# Designing a minibinder for a PemK/MazF family toxin

The target is a bacterial type II toxin-antitoxin system PemK/MazF family toxin.

Target sequence: MITFNKGDVILIPFPFTDLSATKQRPAVIISSDQFNNNHKDIIVMAITSQVPSQIPEDEYLLSSADMKTSGLPRKSVIKLGKVVTMNQSLIIKKLGKIPNNTVTSILNQFNVSIVRHQPVP

Starting binder sequence: MSKTLSEYYREYREQNPDPYAALQAALRALLEDIKAEGLGSMGWTEEELLDFLEEEAESIEKLGLDAEERRRIIRAMIREFRRQ

Predicted starting complex, target first:
């Protein structure tokens, strides 16, 4: 039984699919708990500490509050355009979690800014 | 707000023509910021933190060190950091 949930911050072998030359990178699970429980795969967004001076529309800066529960070692952004489907068995470890309302904000920005321009109700 | 590794490196490189020494100084400053911020860095293995910091180092333009040299320096600085 997989115990990984939406909003979990995890360490994955990203962008590699091969463990022999793997770099480990943090990511956040954006797929729902229902999806995660019904599939071998999860959907994640990459996290980087390469924080630009101006946050572009395809990045989401984690707040101080978000960072406190995340398990990340320093201020980071979610790269909204770095979306990956991956097998849950490849997750190296859980680092922490970001708040549910932050995941909602991330997904809203992804939808509006990346996928298509749509009015938000 | 703490500086990026690239920002620290640029500052130290202005004062030190040796890219090895400048990178060491920049990494020390960054690791001190990580310690001062009190975030979850202690739950990371040496290799996990190495990969994380190597990603930050990739943003440094014209570093003057190859990837193997950079990785060796980062690993050494992590080990020094964790002994304190």
């Amino acid at each position: 039984m997989i115990t990984f949930n939406k909003g979990d911050v995890i360490l994955i072998p990203f962008p590699f699919t091969d463990l022999s030359a793997t770099k480990q990178r943090p990511a956040v699970i954006i797929s729902s708990d229902q999806f995660n429980n019904n599939h071998k795969d999860i959907i994640v967004m990459a996290i980087t500490s390469q924080v630009p001076s101006q946050i572009p529309e395809d990045e989401y800066l984690l707040s101080s509050a978000d960072m406190k529960t995340s398990g990340l070692p320093r201020k980071s952004v979610i790269k909204l355009g770095k979306v990956v489907t991956m097998n849950q068995s490849l997750i190296i470890k859980k680092l922490g979690k970001i708040p549910n309302n932050t995941v909602t904000s991330i997904l809203n920005q992804f939808n509006v800014s990346i996928v298509r321009h749509q009015p938000v109700p | 707000m703490s500086k990026t590794l690239s920002e620290y490196y640029r500052e130290y490189r202005e004062q030190n023509p040796d890219p090895y020494a400048a990178l060491q100084a920049a990494l020390r400053a960054l690791l001190e910021d990580i310690k001062a911020e009190g975030l979850g860095s202690m739950g990371w293995t040496e290799e996990e933190l190495l990969d994380f910091l190597e990603e930050e180092a990739e943003s440094i333009e014209k570093l003057g060190l190859d990837a193997e040299e950079r990785r060796r320096i980062i690993r050494a600085m992590i080990r020094e950091f964790r002994r304190q």

Every structure here, and every gain or loss in binding, is computed rather than measured.

## The binder's loop and its flanking helices

How does a design mutating glycine 40 to aspartate, serine 41 to aspartate and glutamate 48 to isoleucine fare against the starting binder?

It is predicted to fare worse, with no reliable pose. Originally, Gly40 grazes target Gly71 and Leu72, Ser41 rests on target Pro73, and Glu48 packs on target Leu11 and salt-bridges target Lys93. Isoleucine cannot make polar contacts, which may contribute. The starting binder remains the template, the best design so far.

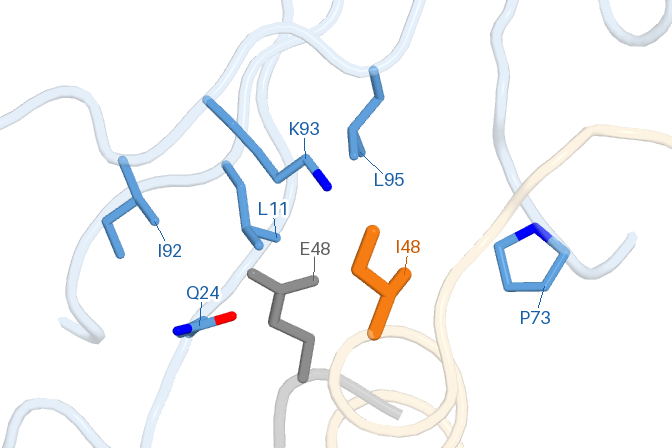
Glutamate 48 to isoleucine near target Leu11 and Lys93, with the old side chain gray, the new one orange and target residues blue. Throughout, dashed lines are the polar contacts of just the one model drawn; a bond that most other predictions lack is treated as absent in the text.

Suppose leucine 39 goes to tyrosine, threonine 45 to tryptophan and glutamate 58 to tryptophan. What happens to binding?

It is expected to weaken, and the pose becomes uncertain. The template's Leu39 nestles against target Met67, Pro73 and Arg74, Thr45 brushes target Lys93, and Glu58 pairs with target Lys23. The large rings may crowd the interface, and tryptophan cannot replace that salt bridge.

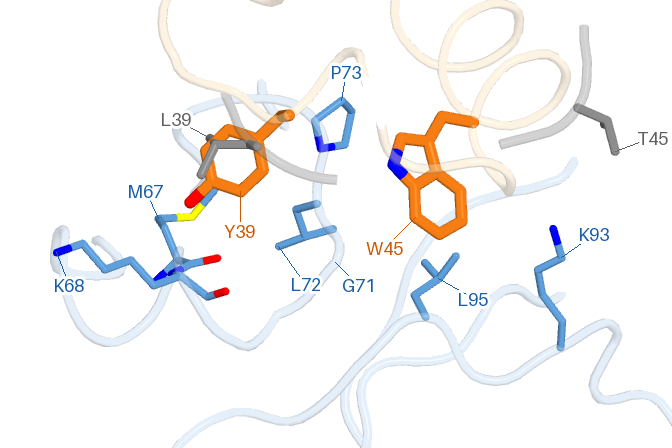
Leucine 39 to tyrosine and threonine 45 to tryptophan, overlaid on the earlier pose near target Met67, Pro73 and Lys93.

Is a design with arginine 13 to lysine and aspartate 33 to glutamate a stronger binder?

Yes, it is predicted to be stronger and becomes the template. Position 13 makes no lasting target contact either way. Asp33 makes none, but Glu33, one carbon longer, reaches target Arg74 in a salt bridge. That plausibly explains the gain, although binder Arg71 now sits near the similarly charged target Lys23.

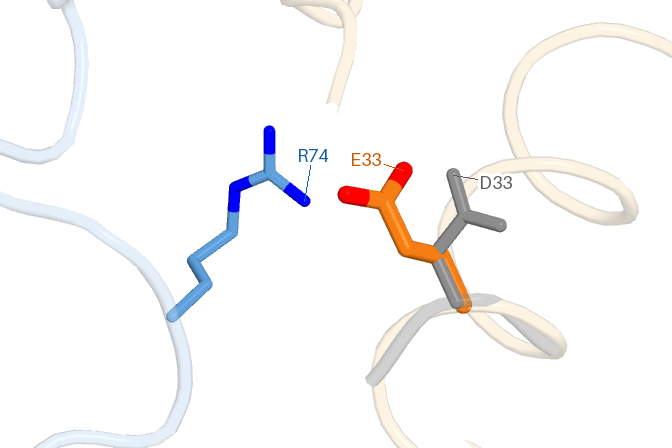
Aspartate 33 to glutamate beside target Arg74.

Would leucine 39 to valine, serine 41 to asparagine, glutamate 55 to arginine and glutamate 56 to glycine improve on the template?

No, a large setback is predicted, without a dependable pose. The template's Leu39 and Ser41 pack on target Pro73, while Glu55 and Glu56 salt-bridge target Arg25 and Arg74, respectively. Reversing one charge and deleting the other probably suits this positive surface poorly.

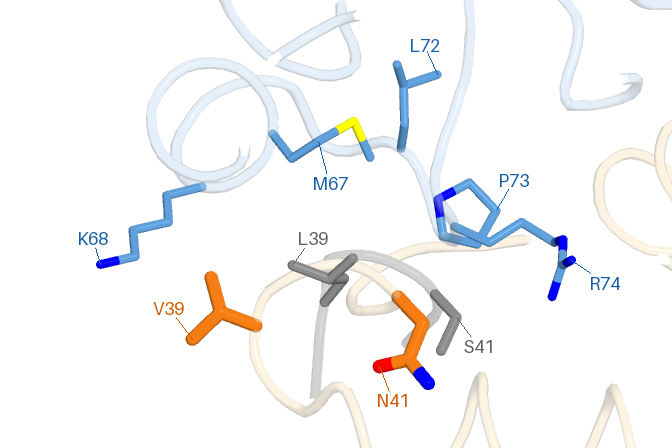
Leucine 39 to valine and serine 41 to asparagine, overlaid on the earlier pose near target Met67, Pro73 and Arg74.

## The third helix and the target's strands

How does a design with leucine 30 to phenylalanine and glutamate 48 to leucine compare?

It fares far worse in the prediction, and its placement is unresolved. In the template, Leu30 packs on target Arg74 and Glu48 pairs with target Lys93. A ring at 30 may be too bulky, while leucine at 48 offers the lysine no polar partner. Either could be responsible.

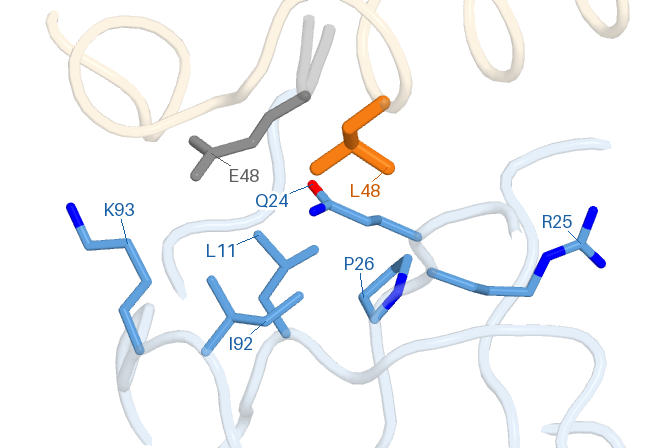
Glutamate 48 to leucine near target Leu11, Gln24 and Lys93.

Suppose we introduce glutamate 48 to aspartate, phenylalanine 52 to tyrosine, glutamate 56 to glutamine and glutamate 58 to aspartate. How does binding respond?

It is expected to weaken greatly, with no trustworthy pose. The template's Phe52 sits against target Pro26, Ser49, Pro73 and Arg74, where an added hydroxyl may not fit. The shorter aspartates may miss target Lys93 and Lys23, and neutral Gln56 cannot salt-bridge target Arg74.

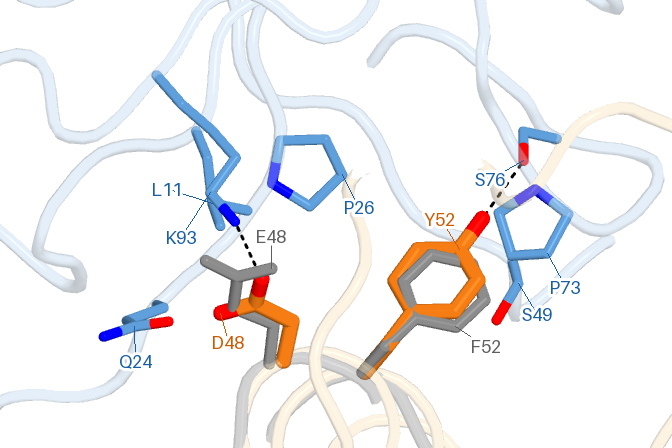
Phenylalanine 52 to tyrosine and glutamate 48 to aspartate near target Pro26, Pro73 and Lys93.

Does a design with methionine 42 to glycine, glutamate 54 to aspartate, glutamate 55 to aspartate and serine 59 to glycine bind more strongly?

Yes, according to the prediction, and it becomes the template. Asp54 keeps the salt bridge to target Lys23 and adds packing against it. Asp55 preserves the salt bridge to target Arg25 and hydrogen bonds to target Thr48 and Gln50. Position 42 still lacks steady contact, and 59 only skims target Gln50. Shorter acids evidently suffice at 54 and 55, but no mutation can be credited alone.

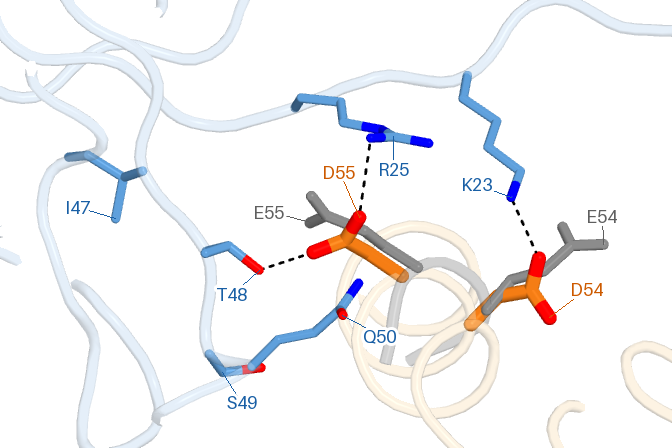
Glutamate 55 to aspartate and glutamate 54 to aspartate near target Lys23, Arg25, Thr48 and Gln50.

Would a design with leucine 23 to phenylalanine, serine 41 to glutamine and glutamate 48 to glutamine be an improvement?

Yes, a predicted improvement, and it is the new template. Gln48 stays against target Leu11 and trades the salt bridge with target Lys93 for hydrogen bonds to both Lys93 and target Gln24. This suggests that length and polarity matter more than charge here. Binder position 23 makes no steady contact, and Gln41 touches target Pro73 less than serine does.

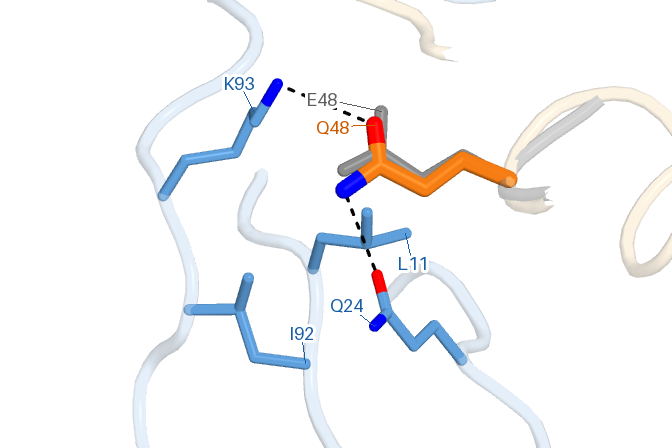
Glutamate 48 to glutamine among target Leu11, Gln24 and Lys93.

## Around target Arg74 and Lys23

How does a design with leucine 30 to alanine and leucine 53 to phenylalanine fare?

It is predicted to fare better and takes over as the template. The two positions exchange roles: 30 mostly withdraws from target Arg74, while 53 goes from grazing it to packing on it. Binder Ile34 also gains contact with target Pro73. Aromatic rings pack well against arginine, and the small alanine may make room.

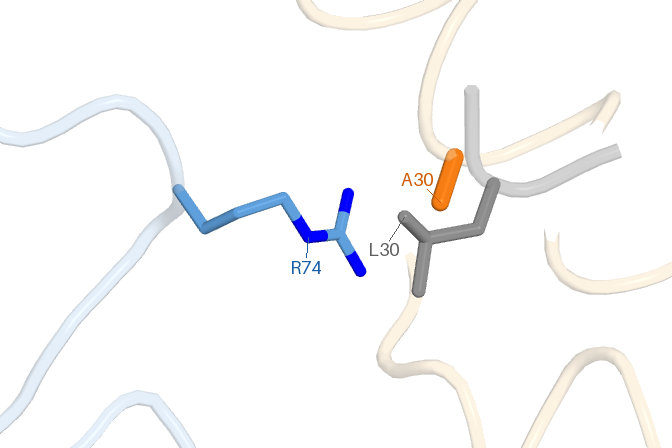
Leucine 30 to alanine beside target Arg74.

Suppose glycine 40 goes to methionine, aspartate 51 to leucine and glutamate 58 to glutamine. What becomes of binding?

It is expected to weaken. Met40 gains packing on target Pro73, but Leu51 merely rests on target Gln24, losing aspartate's hydrogen bond to that backbone and its contact with target Lys23. The salt bridges from binder positions 58 and 54 to Lys23 both vanish. Abandoning this lysine probably outweighs the new packing.

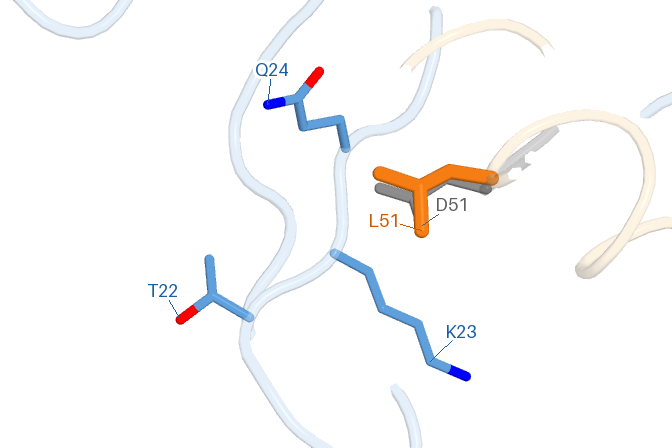
Aspartate 51 to leucine near target Lys23 and Gln24.

## Target Ser49, Pro73 and their neighbors

Is a design with threonine 4 to tyrosine, alanine 30 to serine, isoleucine 34 to valine and phenylalanine 52 to aspartate stronger?

No, it is predicted to be much weaker, with no credible pose. In the template, Thr4 touches target Val51, Ala30 grazes target Arg74, and Ile34 and Phe52 both pack on target Pro73 and Arg74. Replacing the central ring with a small acid is a likely, though unisolated, cause.

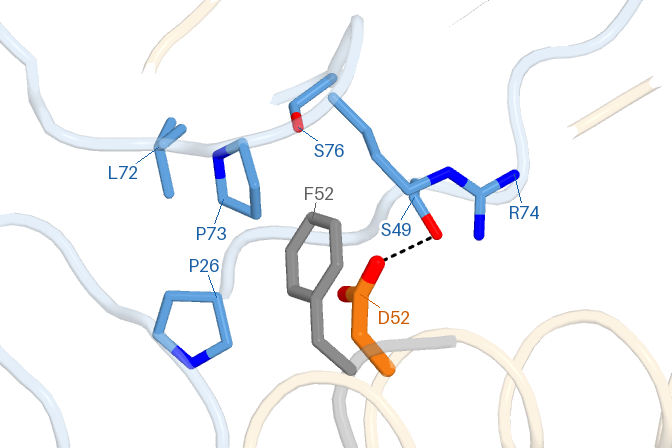
Phenylalanine 52 to aspartate near target Pro26, Ser49, Pro73 and Arg74.

Would phenylalanine 52 to aspartate with glutamate 56 to aspartate improve on the template?

No, the prediction is a large setback, and the binder shifts. Asp52 hydrogen-bonds to target Thr48, Ser49 and Gln50 but gives up the ring's packing on both target prolines. Asp56 touches target Gln50 and loses the Arg74 salt bridge. Binder Leu39 also leaves target Met67. The new hydrogen bonds apparently cannot compensate.

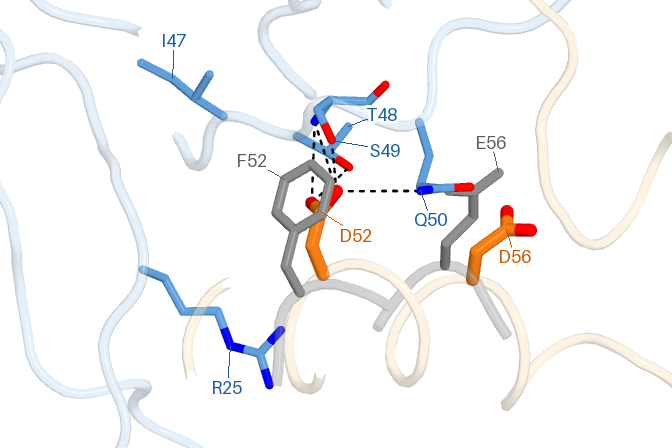
Phenylalanine 52 to aspartate and glutamate 56 to aspartate near target Thr48, Ser49 and Gln50, with the old binder overlaid on the new pose.

How does a design with alanine 30 to glycine, isoleucine 34 to threonine, glutamine 41 to asparagine and leucine 49 to threonine compare?

It is predicted to fare worse. Gly30 and Thr34 gain hydrogen bonds to target Arg74 and Pro73, respectively, and position 41 changes little. However, 34 stops packing on Arg74 and 49 leaves Pro73. Binder Trp44 loses target Leu11 and Gly71, and Gln48 loses its bond to target Lys93. Thinner hydrophobic packing may loosen the neighboring contacts.

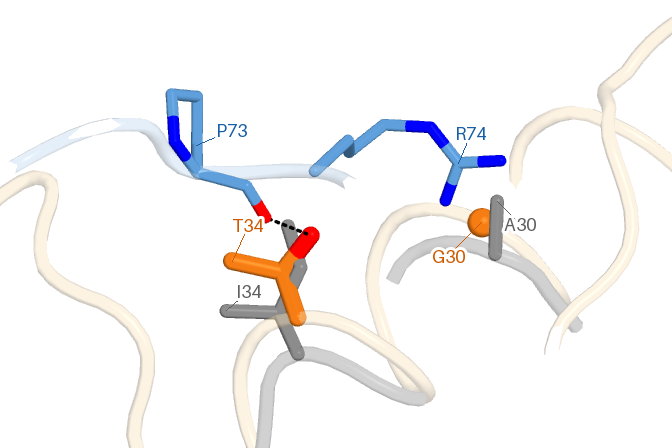
Isoleucine 34 to threonine and alanine 30 to glycine beside target Pro73 and Arg74.

Suppose we introduce threonine 4 to tyrosine and glutamate 56 to glutamine. What happens to binding?

It is expected to weaken sharply. Tyr4 keeps contact with target Val51 and adds target Lys75. Gln56 still bonds to target Ser49, but its salt bridge with target Arg74 becomes a hydrogen bond, and binder Phe52 leaves target Pro26. Charge at 56 seems important, though tyrosine may share the blame.

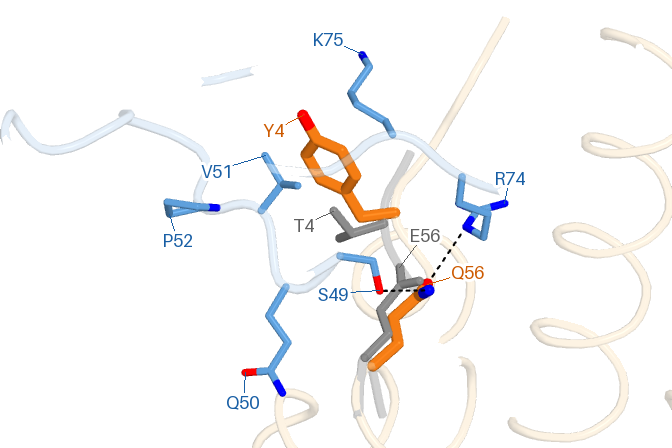
Glutamate 56 to glutamine and threonine 4 to tyrosine near target Ser49, Val51, Arg74 and Lys75.

## The loop's footing and the binder's helices

Is a design with tryptophan 44 to asparagine, leucine 49 to phenylalanine, glutamate 56 to arginine and glutamate 58 to arginine stronger?

No, it is computed to be far weaker, and no convincing pose emerges. The template's Trp44 covers target Leu11, Leu72, Pro73 and Leu95, with Leu49 also on Pro73. Asparagine is too small to cover that patch, and the new arginines probably repel target Arg74 and Lys23.

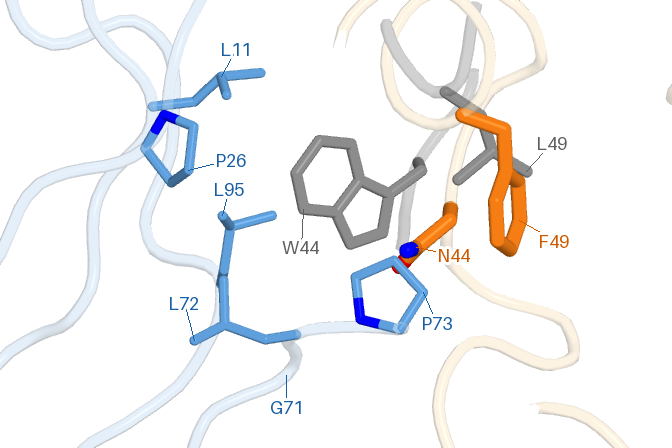
Tryptophan 44 to asparagine and leucine 49 to phenylalanine, overlaid on the earlier pose near target Leu11, Leu72, Pro73 and Leu95.

Would leucine 50 to valine, isoleucine 73 to valine and arginine 82 to leucine improve on the template?

Yes, an improvement is predicted, and the mutations are kept. None of these positions steadily contacts the target before or after, so any effect seems indirect. Binder Gly40 and Gly42 gain backbone-to-backbone hydrogen bonds with target Leu72 and Gly71, respectively, perhaps because the helices settle differently.

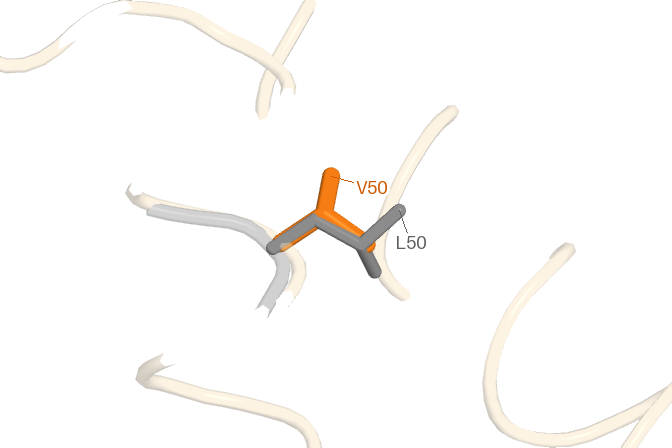
Leucine 50 to valine, with no target residue close enough to draw.

## What the target wants

This last design is the best overall, predicted to bind far better than the starting binder and with a confidently modelled interface.

Final sequence: MSKTLSEYYREYKEQNPDPYAAFQAALRAALEEIKAEGLGQGGWTEEQLVDFFDDEAEGIEKLGLDAEERRRVIRAMIREFLRQ

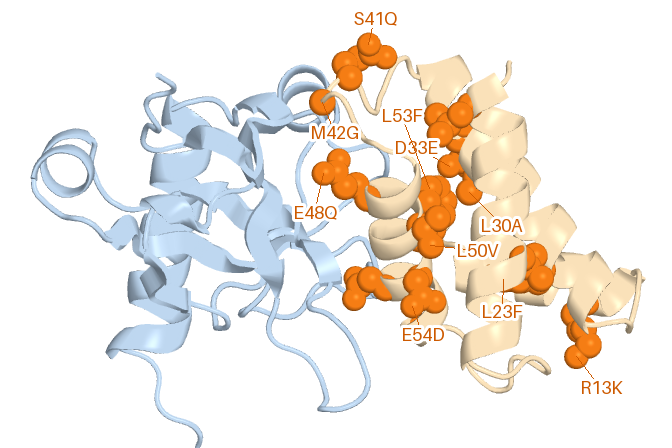
The final complex, with the target pale blue, the binder pale orange and side chains that differ from the start as orange spheres.

The predictions favor a hydrophobic center around target Pro73, built from binder Trp44 and Phe52 and supported by Ile34, Leu39 and Leu49. They also favor Phe53 against target Arg74 alongside a small Ala30, and glycines at binder positions 40 and 42, whose backbones bond to the target's loop.

Around that center, they favor acids facing the target's positive residues: Glu33 and Glu56 for Arg74, Asp55 for Arg25, and Asp51, Asp54 and Glu58 near Lys23. Binder position 48 appears to need a long polar side chain, with glutamine reaching both target Gln24 and Lys93.

Because mutations come in groups, individual roles remain inferences. The predictions disfavor designs that neutralize or reverse these acids, shorten Glu56, put a hydrophobic residue at 48, or exchange central packing for small polar side chains.